A binder at this site faces a mixed surface, where oily leucine, isoleucine and methionine side chains lie among amides and charges. Covering the oily groups sheds water favorably, but any polar group buried along the way needs a new partner. The target is a lipoate protein ligase C-terminal domain-containing protein from Mycoplasmopsis cynos, and the binder is a helical miniprotein of 90 residues.

Target sequence: MLGKNPEFSFFSEKKLDGGILGINANVKENKITQIKFEGDFLTLLGTEYIEKLLINQDFEKANIRKILLMVENLENYFGQISVNEIIDIMFGE

Starting binder: MDERKEILSKLNTALMNDFFYFLDYIDENAKDKALRKKIKRRARKVFLEVMSILADLLQGESDDYEELIEALEDLAETMEETIEIIEKEQ

Structure prediction before any mutation:
């Protein structure tokens, strides 16, 4: 177990078929406390709604995947960037 | 308020766990594929509303706890109706 109140930040970016996606996040006690999707990809509605849904969620691959898969018409937020691509960037895969 | 945020965070975790158990219940007990897809979509929509309201409260973007209570009531009602639909199918 890392420290009493483990906290870290990360930025991870990848060039994808759907554009360039960067993820800037802060994690405290295994929960996302801040997250912002950045980069150069087509988005109709922006990503702020998705960022909001991820706040205070456990920073764990299966959990984040479940949340993203609940969102209808995810392409309105991420264009042709898929859930698997978002997860790969977020968890370094 | 740290205590309020801790309570809201624990509620979020409990709701996530309970909601995914509920989705599993739907998968295990709703026989018709079209019905199963429809009731899961409805449940997810209502749950996402709860998640959105909780996020606003946790981030300090809102202090409207009445809105949270109403969303939780909507979720509970949706879950009850879903169970009734499944029980009538069986």

All structures and changes in binding here come from computer prediction, with nothing measured at the bench. Each mutant is compared with the parent sequence, meaning the best design up to that point.

## Lysine at 51

Does M51K leave binding better or worse than in the parent sequence? Far worse, by prediction. The binder's Met51, on its second helix, rests against the target's Ile67 and Met70. With lysine there, no reliable binding arrangement emerges, probably because a charge is costly to bury among oily side chains.

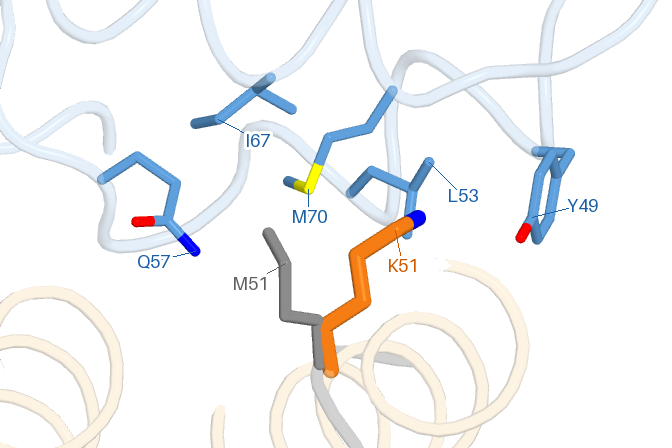
M51K overlaid on the parent's pose near the target's Leu53, Ile67 and Met70, with the old side chain gray, the new one orange and target residues blue. Here and below, any dashes link polar atoms that lie close in one sampled model; only those that persist from model to model count as bonds in the text.

## Positions 19 and 51

Would you keep F19R/M51F or drop it? Drop it, since predicted binding suffers badly. The binder's Phe19, on the first helix, shares the target's Met70 with Met51, and the mutant has no convincing pose. Arginine beside that methionine may be unfavorable, but the paired changes cannot be separated here.

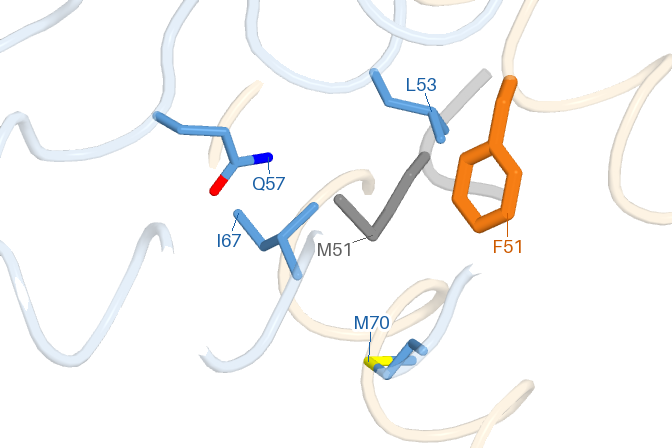
M51F near the target's Leu53, Ile67 and Met70.

## Positions 51 and 59

What is the expected effect of M51Y/Q59I? A large loss of binding. Tyrosine brings a hydroxyl toward the target's Ile67 and Met70, while isoleucine replaces the binder's Gln59, which lies against the target's Ile55. The complex becomes uncertain, and either change could be responsible.

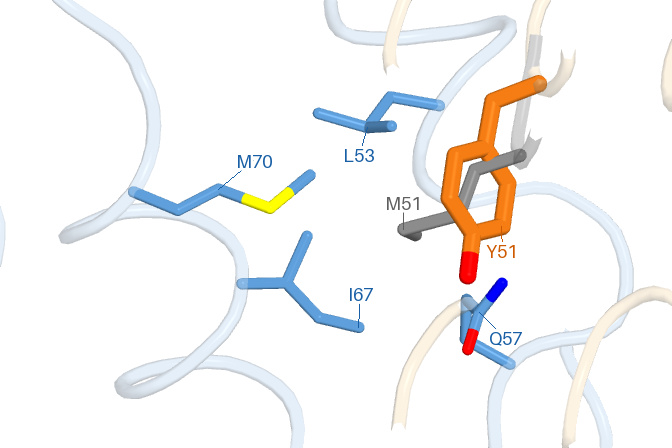
M51Y near the target's Leu53, Ile67 and Met70.

## Positions 9 and 55

Is S9M/A55L a better binder than the parent sequence? No, it is predicted to be much poorer. The binder's Ser9 hydrogen-bonds to the target's Asn56, and its Ala55 sits against the target's Lys52. Both replacements are bulkier and methionine lacks the hydroxyl, which may explain why no clear pose forms.

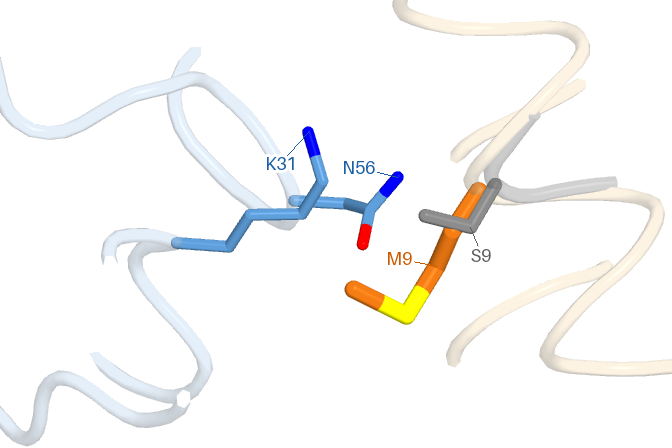
S9M overlaid on the parent's pose beside the target's Lys31 and Asn56.

## Positions 48 and 52

Does L48Q/S52R help or hurt? It hurts modelled binding severely. In the parent, Leu48 covers the target's Leu53 and Met70, and Ser52 hydrogen-bonds to the target's Lys52. An amide on the oily patch and an arginine facing a lysine are both plausible reasons why the mutant cannot be placed reliably.

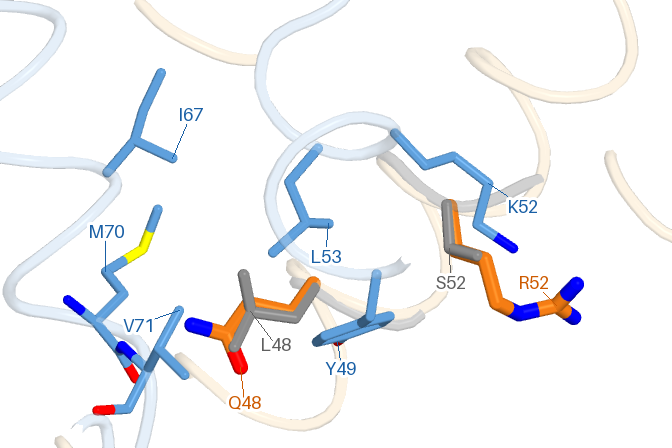
L48Q/S52R overlaid on the parent's pose near the target's Tyr49, Lys52, Leu53 and Met70.

## Positions 47 and 51

Is F47I/M51K worth keeping? No, computed binding falls steeply. The binder's Phe47 and Met51 both touch the target's Met70, and without them the docking is uncertain. M51K alone already costs heavily, so this says little about isoleucine at 47.

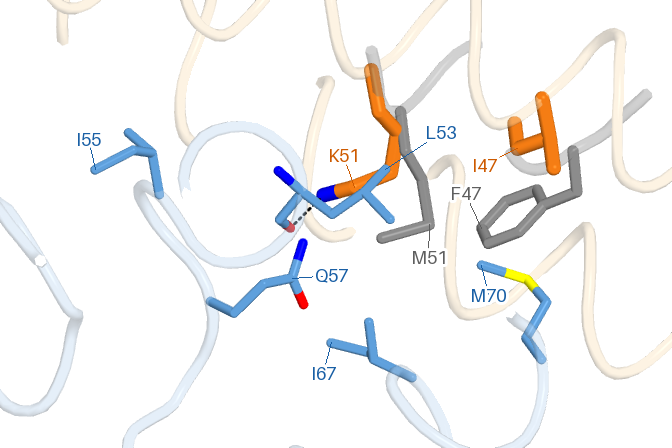
F47I/M51K near the target's Leu53, Ile67 and Met70.

## Positions 12 and 51

What should we expect from N12S/M51Y? Weaker predicted binding. The binder's Asn12 hydrogen-bonds to the target's Gln57 and to the backbone of its Asn56. Serine may be too short to bridge them, though the tyrosine at 51 could equally account for the unresolved pose.

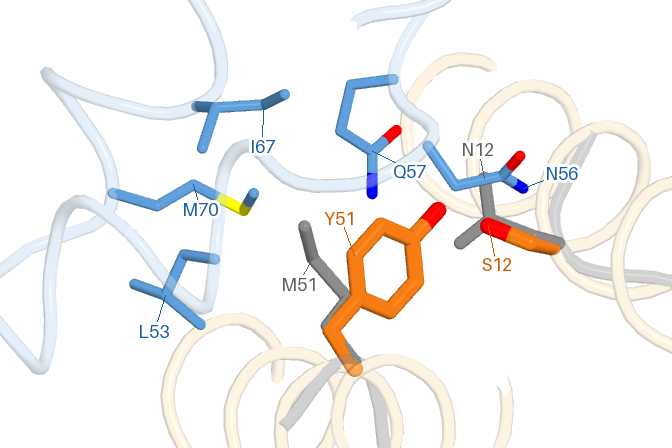
N12S/M51Y overlaid on the parent's pose near the target's Asn56, Gln57, Ile67 and Met70.

## Histidine at 9

Does S9H outdo the parent sequence? No, it is predicted to bind far less well. This change isolates the first-helix serine that hydrogen-bonds to the target's Asn56, and no dependable pose remains. Histidine can form hydrogen bonds too, so size or geometry seems to matter, which also fits the earlier methionine mutant.

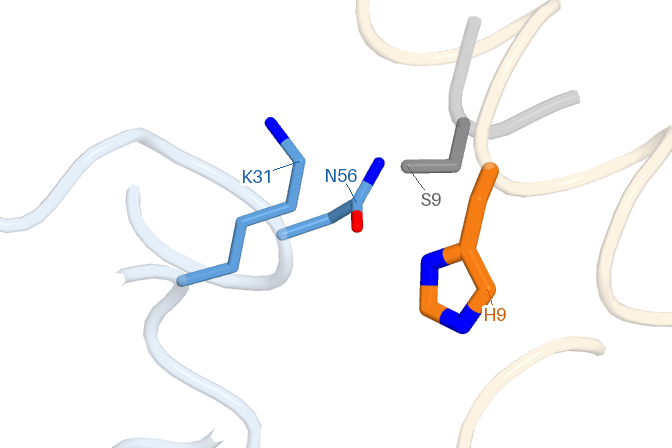
S9H beside the target's Lys31 and Asn56.

## Glutamate at 88

Is binding better or worse with K88E? Neither, as the prediction is about equal, and the parent sequence stays. Position 88 lies on the binder's third helix, where neither lysine nor glutamate makes lasting contact with the target. That probably explains why reversing the charge matters so little.

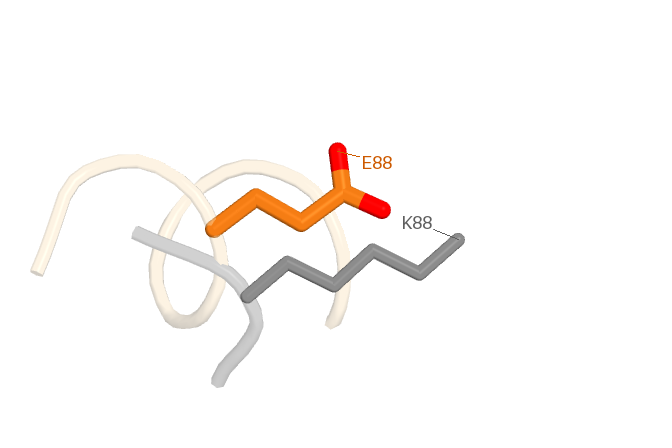
K88E, with no target residue close enough to draw.

## Positions 41 and 55

Should R41E/A55F be kept or dropped? Dropped, for predicted binding is much weaker. The binder's Arg41 forms a salt bridge with the target's Glu72, which glutamate would repel. Phenylalanine at 55 may also crowd the target's Lys52. With no trustworthy pose, the blame cannot be divided.

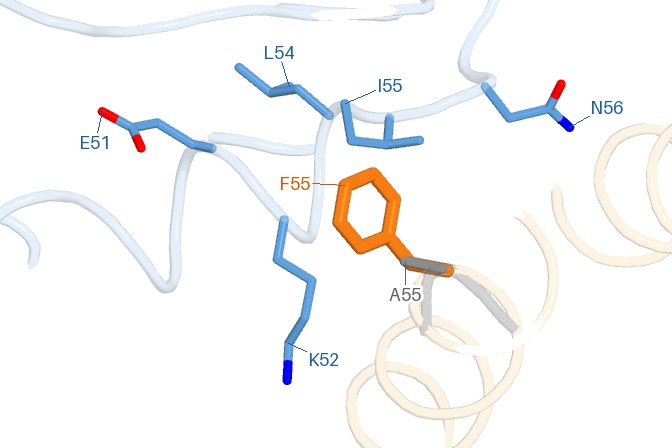
A55F overlaid on the parent's pose near the target's Lys52, Ile55 and Asn56.

## Histidine at 12

How is N12H expected to affect binding? It should diminish it greatly, and the mutant finds no settled position. The amide of the binder's Asn12 reaches both Asn56 and Gln57 on a target loop. A rigid ring, like the shorter serine earlier, presumably cannot reproduce that geometry.

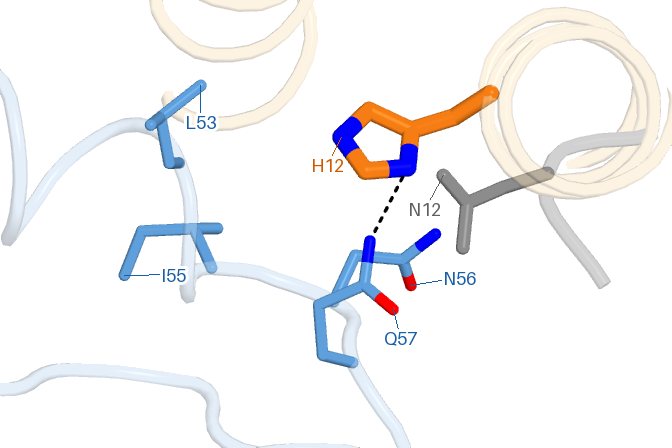
N12H beside the target's Asn56 and Gln57.

## Positions 20 and 51

Is F20I/M51F a better binder than the parent sequence? Yes, by prediction, and it becomes the new parent. The binder's Ile20 touches the target's Lys66 and Met70, as Phe20 did. Its Phe51 lies against the target's Leu53, whereas Met51 met Ile67 and Met70.

Elsewhere, the binder's Ser9 and Asn12 engage the target's Asn56 more fully. Its Arg44 and Phe47 stop packing against the target's Met70, and its Arg41 against the target's Glu72. The binder appears to settle differently, though neither change can take the credit alone. M51F also appeared in the much poorer F19R mutant, so its companions evidently matter.

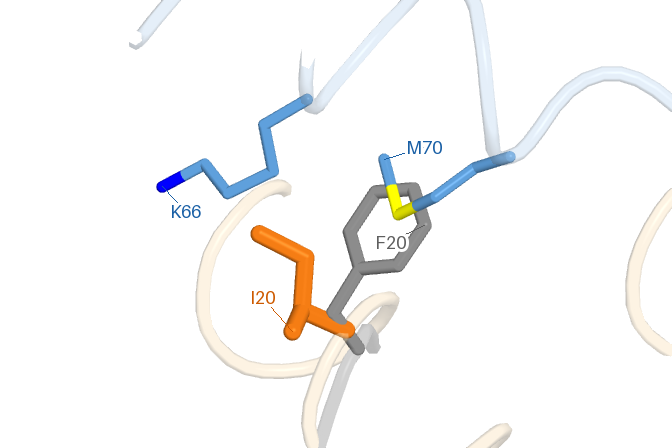
F20I beside the target's Lys66 and Met70, with the old binder overlaid on the new pose.

## Tyrosine at 51

Does F51Y strengthen or weaken binding? It weakens it in the model. The binder's Tyr51 still rests on the target's Leu53, and its Ser52 even gains contact with the target's Tyr49, so the contacts do not explain the decline. The added hydroxyl may be costly to bury, consistent with the earlier tyrosine and lysine mutants.

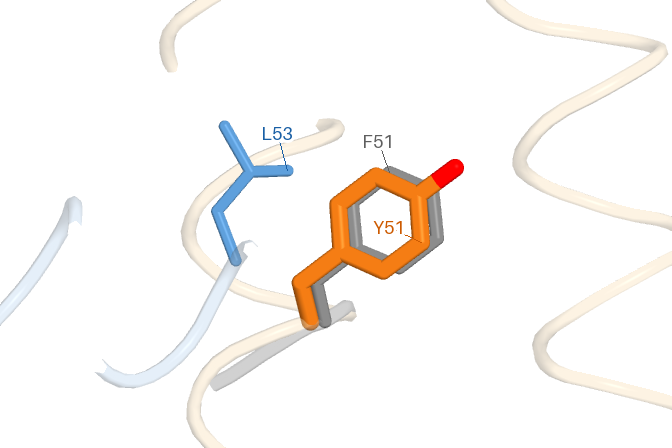
F51Y beside the target's Leu53.

## Tyrosine at 56

Would you keep D56Y? Better to drop it, as predicted binding falls sharply. The binder's Asp56, on the second helix, forms a salt bridge with the target's Lys52. Tyrosine cannot supply that negative charge, a likely reason the pose becomes uncertain.

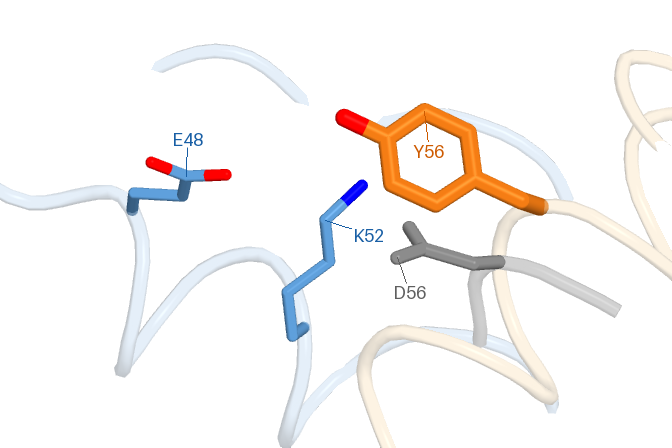
D56Y near the target's Glu48 and Lys52.

## Positions 52 and 56

What does S52Q/D56W do to expected binding? It lowers it greatly. The binder's Ser52 and Asp56 both face the target's Lys52, and replacing them with larger, neutral residues leaves no credible pose. Losing the salt bridge could be enough, so glutamine's own effect is unknown.

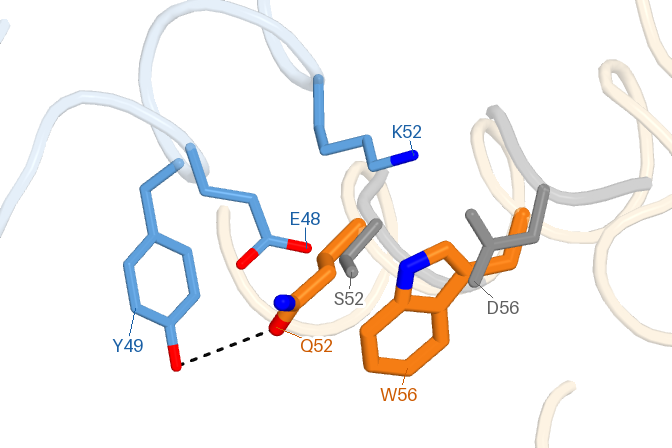
S52Q/D56W near the target's Glu48, Tyr49 and Lys52.

## Glutamine at 44

Does R44Q bind better than the parent sequence? Yes, far better by prediction, and it is carried forward. The binder's Arg44 forms a salt bridge with the target's Glu72 and a hydrogen bond to the backbone of its Met70. Gln44 instead nestles against the target's Val71 and Glu72 and hydrogen-bonds to the Glu72 backbone.

The binder's Lys40 now pairs with that glutamate, while its Arg41 gives up a salt bridge to it. The binder's Phe19 also reaches the target's Leu53, and its Ile20 leaves the target's Lys66. The shorter amide may fit this target loop more closely while a neighbor supplies the charge.

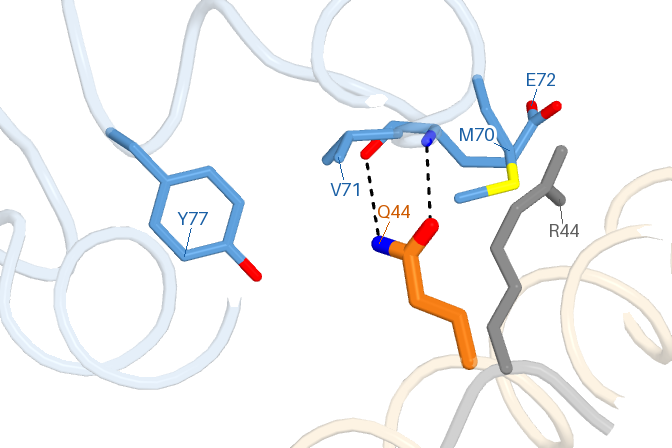
R44Q near the target's Met70, Val71, Glu72 and Tyr77.

## Positions 51 and 58

Is F51Y/L58F a gain or a loss? A large predicted loss, with no secure pose. The binder's Phe51 covers the target's Leu53, and its Leu58 leans on the target's Asn56. F51Y was already unfavorable in the previous parent, and the bulkier residue at 58 may add to the cost.

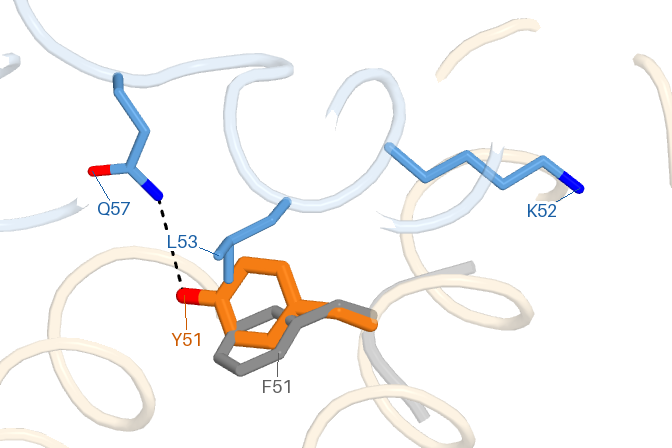
F51Y near the target's Lys52, Leu53 and Gln57.

## Positions 20 and 56

Keep I20L/D56F, or let it go? Let it go, because modelled binding drops heavily. The binder's Leu20 retains contact with the target's Met70 and adds Lys66, but its Phe19 loses Met70. Phe56 lies against the target's Lys52 without the aspartate's salt bridge. That missing charge is the likelier cause given D56Y, although leucine is not tested alone.

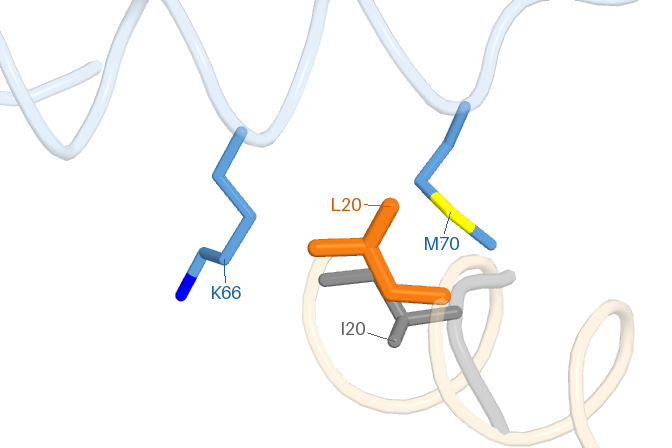
I20L beside the target's Lys66 and Met70.

## Positions 48 and 56

What effect should L48Q/D56T have? A steep fall in predicted binding. The binder's Leu48 now rests on the target's Tyr49 and Leu53, and its Asp56 still pairs with the target's Lys52. The mutant makes an oily contact polar and removes a charge, and either could explain why it has no reliable pose.

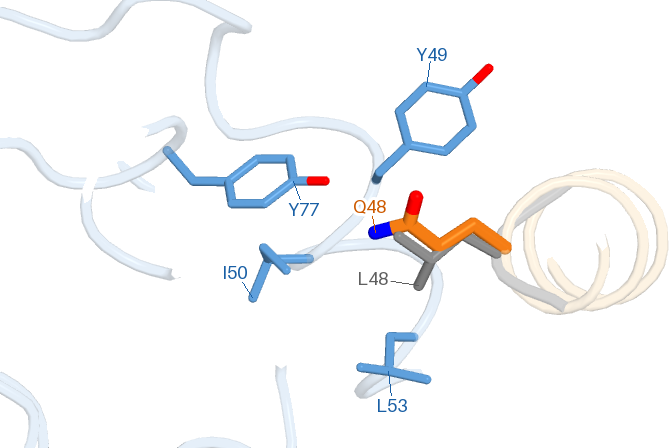
L48Q overlaid on the parent's pose near the target's Tyr49, Leu53 and Tyr77.

## What this target asks of a binder

The best design carries F20I/R44Q/M51F and is predicted to bind far better than the starting binder, with a confidently modelled interface.

Final binder: MDERKEILSKLNTALMNDFIYFLDYIDENAKDKALRKKIKRRAQKVFLEVFSILADLLQGESDDYEELIEALEDLAETMEETIEIIEKEQ

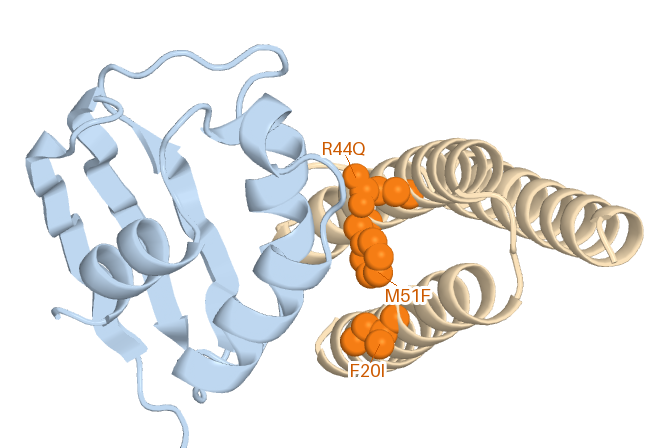
The final complex, with the target pale blue, the binder pale orange and the side chains that differ from the start as orange spheres.

The predictions favor an oily center. The binder's Met16, Phe19, Ile20, Leu23, Leu48 and Phe51 together cover the target's Tyr49, Leu53, Ile67 and Met70. Position 51 does best with phenylalanine, accompanied by Ile20, and poorly with lysine or tyrosine. Polar replacements at 19 and 48 also look unfavorable, though they appear only in paired changes.

Around that center, the predictions favor well-fitted polar groups. The binder's Ser9 and Asn12 hydrogen-bond to the target's Asn56, with Asn12 also reaching Gln57, and histidine suits neither position. Glutamine at 44 fits the target's loop at Val71 and Glu72, with the binder's Lys40 providing the positive charge.

Finally, the target's Lys52 appears to want an acidic partner, supplied by the binder's Asp56 and Glu61, and every mutant that removes Asp56 is predicted to bind far worse. The small binder residues Ser52 and Ala55 beside that lysine also seem best left small, although the evidence again comes only from paired changes.